Student: How does a small protein grip a surface where aromatic and other nonpolar side chains lie among charged groups and exposed backbone? That is the problem at this site on glucosamine-6-phosphate deaminase from a Planctomycetota bacterium.

The target sequence is: MKLIICEDRAEAAERLAGMLADAVKKEPRLKLGLSAGTTSLLAYAGLVRRWHEHGDFTFRYVTTFSTDEYTTLPPSDHRSTRYLMNTNLFCQVDLPREQTCIPRGDAADLDSECKAYDLLLDARDGLDVVVLGLGHNGHVGLNEPGSSAKSRTRLVDLTPSTVAAISGGERFKRVEEVPLKAITMGMADIIDAGRILLIACGVGKAEAVTRMCTARPGPANPSTLILHHPQLTVIVDRAAASGLDAEQIKKLH

The starting 67-residue minibinder is: MKKVEKEPKNLEELAEILLKLQEEGNQEEFFKYVLWMQSNAYKLSKEFKLYLFEFGLDGKIKVVKLK

Tutor: In general, a binder has to cover the greasy parts without stranding polar groups away from water. All structures and binding effects here are model predictions, so experiments might show something different.

Student: Is the binder swap F55T tolerated without loss of affinity?

Tutor: No, predicted affinity falls sharply. Phe55, on the binder's first strand, rests against the target's Thr87 and Cys91. With threonine there, the candidate has no reliably modelled position on the target. Threonine is smaller and more polar, so it probably cannot replace the ring's packing. The start remains the parent sequence, the best so far, on which each candidate is built.

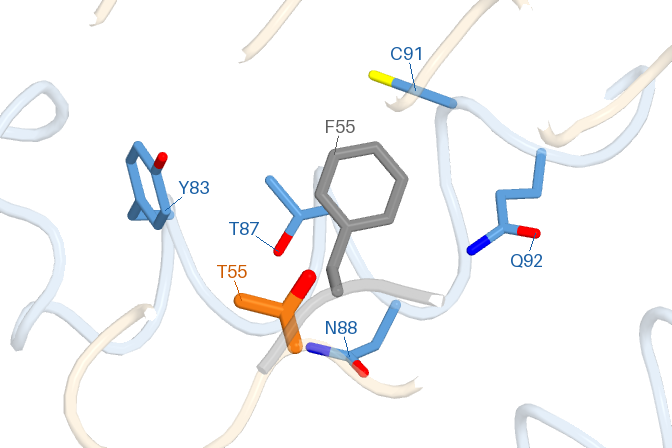
F55T is shown with the old side chain in gray, the new one in orange, and target residues including Thr87 and Cys91 in blue. Throughout, dashed lines are the polar contacts of just the one model drawn; the description keeps to bonds found in a majority of the models.

Student: True or false: Q38R makes this a weaker binder.

Tutor: True, it is predicted to be much weaker. Gln38, on the binder's second helix, lies against the target's Phe90, Cys91 and Arg97. No trustworthy complex emerges for the arginine candidate. A longer, positive side chain may be both crowded there and repelled by Arg97. Gln38 stays.

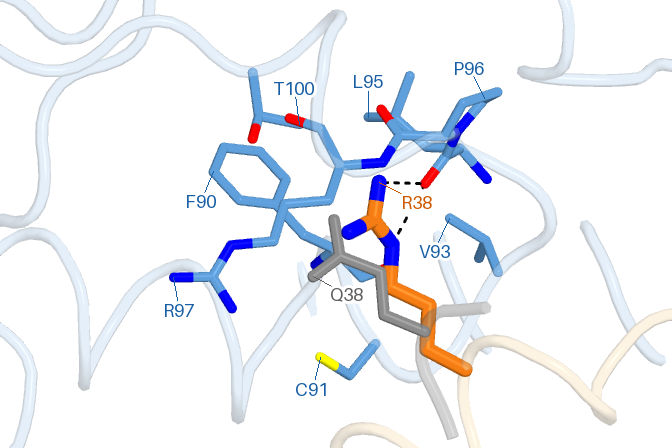
Q38R is shown with target residues including Phe90, Cys91 and Arg97.

Student: Does L57M leave binding unchanged?

Tutor: Yes, computed binding is about the same. The binder's loop residue Leu57 contacts the target's Leu84, Glu170 and Arg171, and its backbone hydrogen-bonds to His78. Methionine keeps all this and also reaches the target's Gly37, Thr38 and Leu41. Elsewhere, binder Met1 meets target Arg97, and binder Phe30 meets target Tyr83. The added contact brings no clear benefit, so the parent sequence keeps leucine.

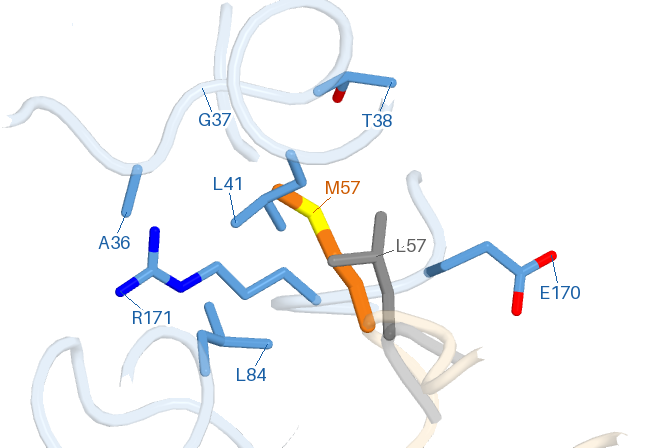
L57M is shown with target residues including Thr38, Leu41, Leu84, Glu170 and Arg171.

Student: Can the binder take L52D without losing affinity?

Tutor: No, a large loss is predicted. Leu52, on the binder's first strand, only grazes the target's Val48 and Gln92, yet the aspartate candidate cannot be placed with confidence. Such light contacts hardly explain that. Aspartate is a poor strand former and costly to bury, so it may disturb the binder's own fold. The swap is dropped.

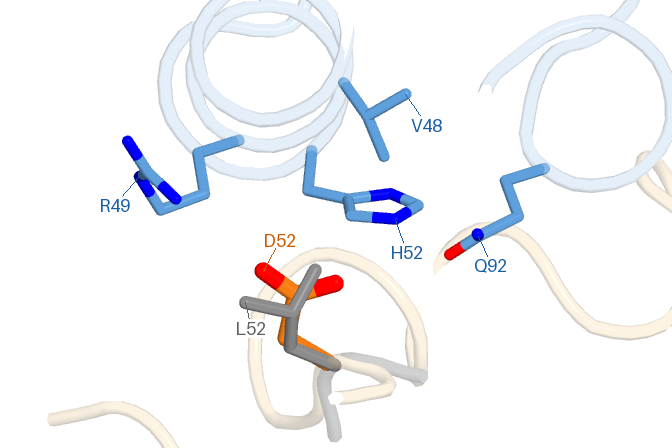
L52D is laid onto the earlier design's pose, with target Val48, Arg49, His52 and Gln92.

Student: True or false: S39D weakens binding.

Tutor: False, the candidate is predicted to bind more strongly. Ser39, on the binder's second helix, has no lasting contact with the target, whereas aspartate forms a salt bridge with the target's Arg97. That charge pairing is the likeliest reason. The binder also gains a hydrogen bond from Glu28 to target Ser76, and its Phe30 and Phe31 settle against target Tyr83 and Arg82, respectively. Asp39 joins the parent sequence.

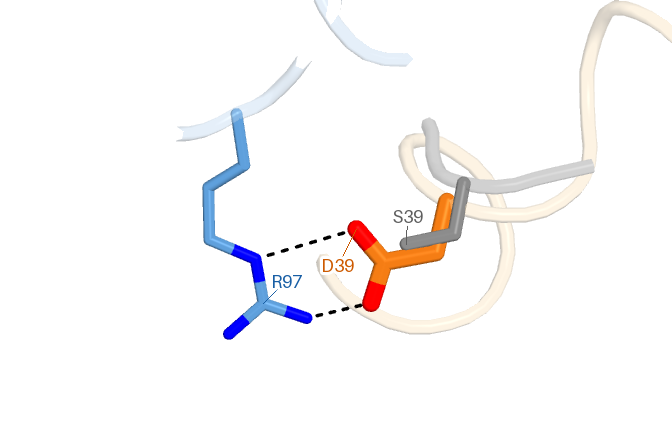
S39D is shown with the target's Arg97.

Student: Does V64K leave binding as it is?

Tutor: No, predicted binding goes up. Position 64 is on the binder's second strand, and neither valine nor lysine makes steady contact with the target, so the contacts do not explain the gain. Lysine might suit the binder's surface or overall charge better. It is carried forward along with Asp39.

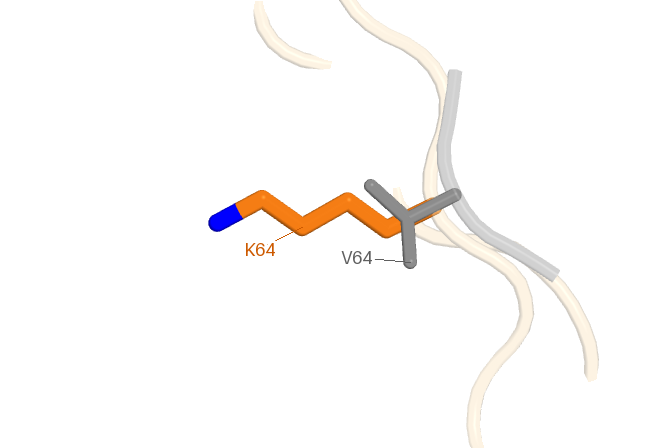
V64K is shown with no target residue close enough to be drawn.

Student: Is Q27Y tolerated with affinity intact?

Tutor: No, computed affinity drops. Gln27, on the binder's second helix, brushes the target loop of Ser76, Asp77 and His78, while tyrosine brushes only Ser76. These faint contacts say little about the cause, though a bulky ring with nothing to lie against may be a poor fit for this polar edge. The parent sequence keeps Gln27.

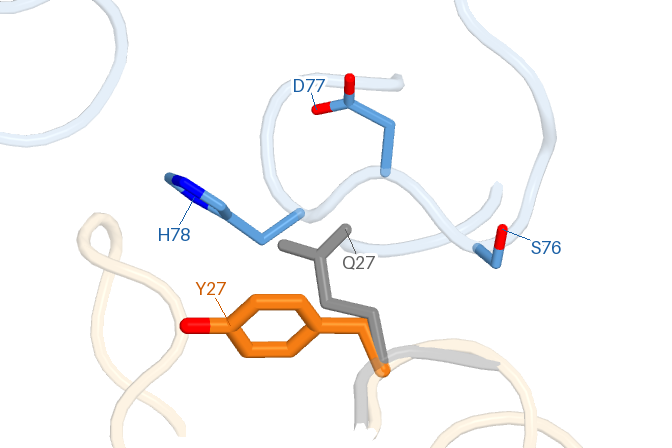
Q27Y is shown with target Ser76, Asp77 and His78.

Student: True or false: F30W gives a weaker binder.

Tutor: True, and the predicted loss is large. The binder's Phe30, also on the second helix, leans on target Tyr83. Tryptophan keeps that contact and adds target Thr87, and binder residues Gln27, Phe55 and Gly59 pick up contacts too. However, the binder's Gln38 loses the hydrogen bonds it makes in the parent sequence to target Asn86 and the backbone of Leu95. The larger ring may shift the helix enough to break them. Phe30 stays.

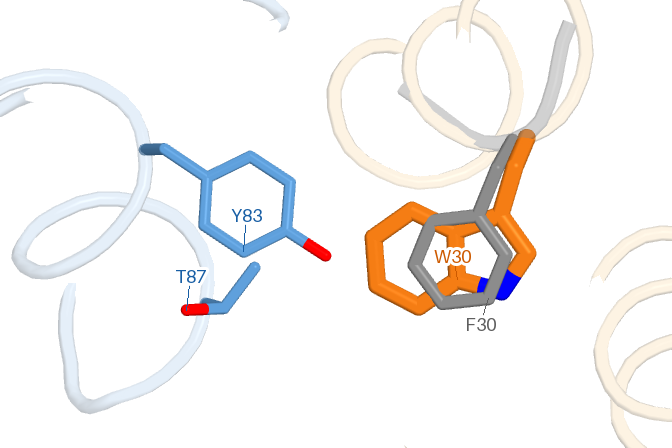
F30W is shown with target Tyr83 and Thr87.

Student: Is binding unchanged by S45K?

Tutor: No, modelled binding improves. Ser45, on the binder's second helix, touches the target's Trp51. Lysine still does, and it also hydrogen-bonds to the backbone of target Trp51 and His54. Its length probably lets its amino group reach carbonyl oxygens that serine cannot. The binder's Phe48 gives up contacts with target Trp51 and Gln92, but the trade appears worthwhile. Lys45 joins Asp39 and Lys64 in the parent sequence.

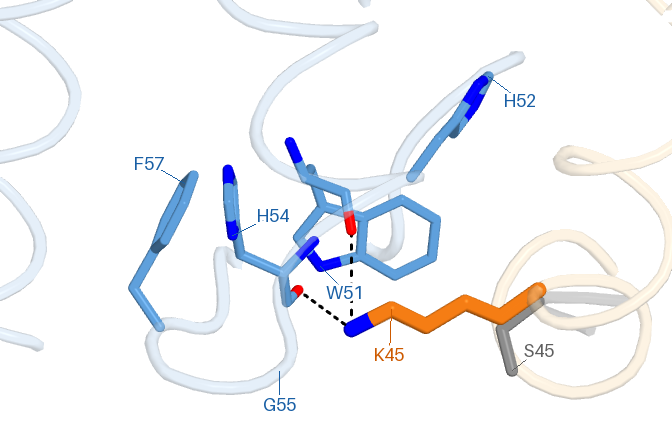
S45K is shown with target residues including Trp51, His52 and His54.

Student: On this parent sequence, is L57M tolerated without loss of affinity?

Tutor: Yes, with predicted affinity about unchanged. Methionine again preserves leucine's packing and the backbone hydrogen bond to target His78, while reaching target Thr38 and Leu41. Perhaps the cost of ordering a more flexible side chain cancels the extra contact. Leu57 is retained.

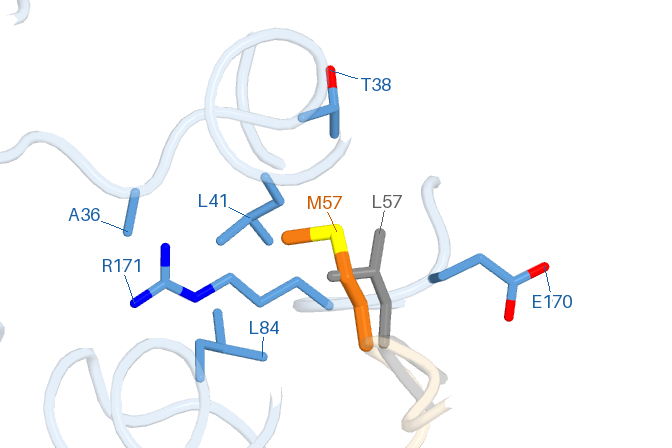
L57M is shown with target Ala36, Thr38, Leu41, Leu84, Glu170 and Arg171.

Student: True or false: A41V loosens the binder's hold.

Tutor: True, it is expected to bind more weakly. Ala41, on the binder's second helix, sits against target Val93. Valine touches the target's Trp51, Gln92 and Asp94 as well, but the binder's Lys45 loses its hydrogen bonds to the backbone of Trp51 and His54. The branched side chain may act as a wedge, holding this part of the helix out of position. Ala41 stays.

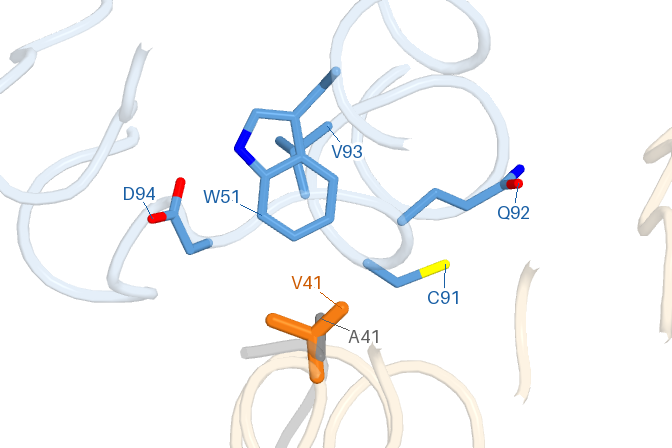
A41V is shown with target residues including Trp51, Gln92, Val93 and Asp94.

Student: Does D58N leave binding unchanged?

Tutor: Yes, the prediction hardly moves. The binder's loop residue Asp58 lies near target Glu170, another negative charge. Asparagine removes that pairing and only skims the target's His78 and Glu170. The repulsion may be mild to begin with, perhaps because water screens it. The parent sequence keeps Asp58.

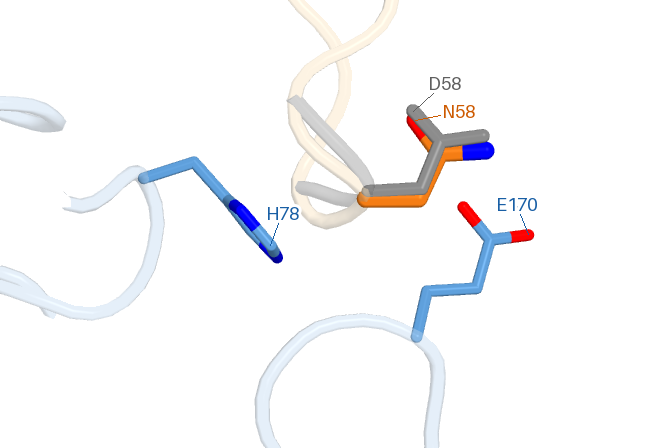
D58N is shown with target His78 and Glu170.

Student: Does affinity survive the swap F48N?

Tutor: No, predicted affinity falls steeply. Phe48, on the binder's second helix, lies against target His52. Asparagine still touches that histidine, but a small polar amide probably cannot match the broad face of an aromatic ring. The binder's Lys45 also loses its hydrogen bond to the backbone of target His54. Phe48 is kept.

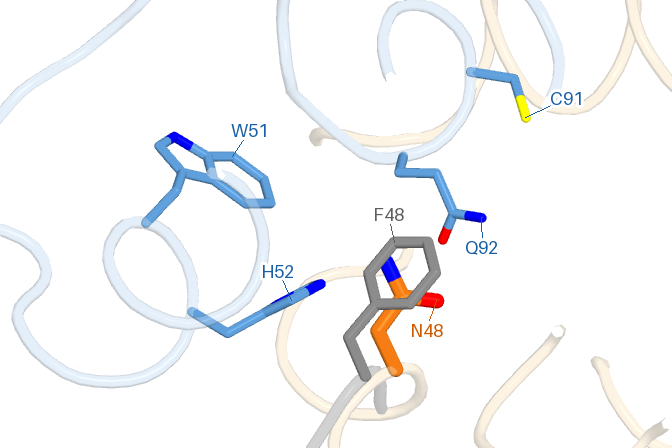
F48N is shown with target Trp51, His52, Cys91 and Gln92.

Student: True or false: M37K makes the candidate a weaker binder.

Tutor: True, computed binding weakens. Met37, on the binder's second helix, covers target Cys91. Lysine keeps that contact and adds hydrogen bonds to the Cys91 backbone and to target Gln92, while binder Phe48 regains target Trp51. But binder Ala41 leaves target Val93, and Lys45 loses its hydrogen bonds to the target backbone. The new bonds seem to come at the expense of better interactions further along the helix. Met37 stays.

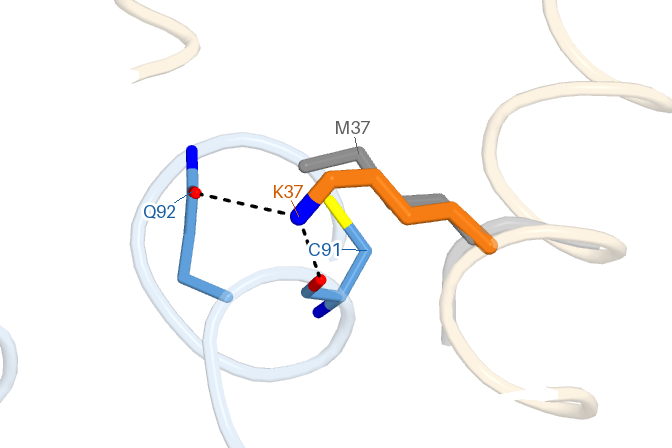
M37K is shown with target Cys91 and Gln92.

Student: Does binding stay the same with Q27K?

Tutor: Yes, it is predicted to be about the same. Where the binder's Gln27 lightly touches target Ser76, Asp77 and His78, lysine grazes only Ser76. Tyrosine gives up the same contacts, so its penalty more likely comes from the ring itself, and a flexible polar side chain seems acceptable here. The swap is not carried forward.

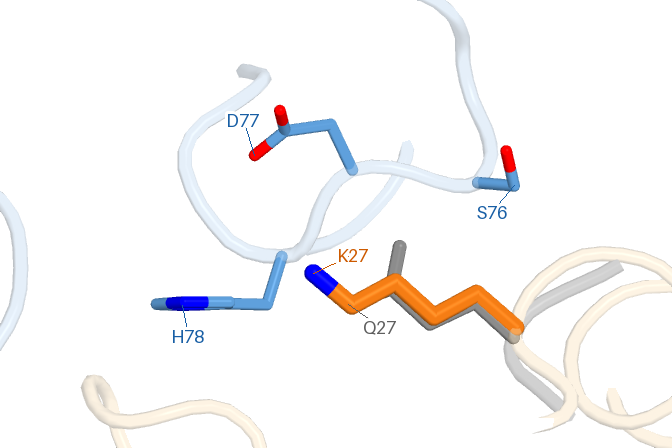
Q27K is shown with target Ser76, Asp77 and His78.

Student: Which candidate comes out best overall?

Tutor: The one carrying S39D, V64K and S45K. It is predicted to bind far better than the start, and its interface is modelled with confidence.

Its sequence is: MKKVEKEPKNLEELAEILLKLQEEGNQEEFFKYVLWMQDNAYKLKKEFKLYLFEFGLDGKIKVKKLK

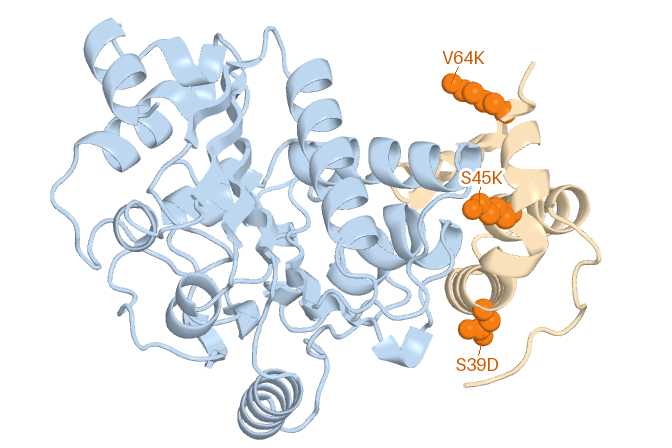
The whole final complex is shown with the target in pale blue, the binder in pale orange, and the side chains that differ from the start as orange spheres.

Student: So what does this target want from a binder?

Tutor: The predictions favor a nonpolar face made of well-sized side chains. The binder's Phe55, Val34 and Met37 gather around target Cys91, its Phe30 and Phe31 meet Tyr83, and its Phe48 meets His52. Leucine or methionine serves at binder position 57, and Leu52 is worth keeping despite its light contact. Backbone hydrogen bonds tie binder Phe53 to target Gln92 and binder Leu57 to target His78. No swap tests positions 31, 34 or 53, so their roles rest on modelled contacts alone.

Among polar groups, the predictions favor binder Gln38 bonding to target Asn86 and the Leu95 backbone, Asp39 opposite target Arg97, and Lys45 reaching the target backbone at Trp51 and His54. Lys64 helps for reasons the contacts do not reveal.

They disfavor small polar replacements for the binder's Phe48 and Phe55, aspartate at 52, positive charge at 37 or 38, tyrosine at 27, and added bulk at 30 or 41. Extra contact alone is not expected to strengthen binding here, especially when it costs the hydrogen bonds of the binder's Gln38 or Lys45.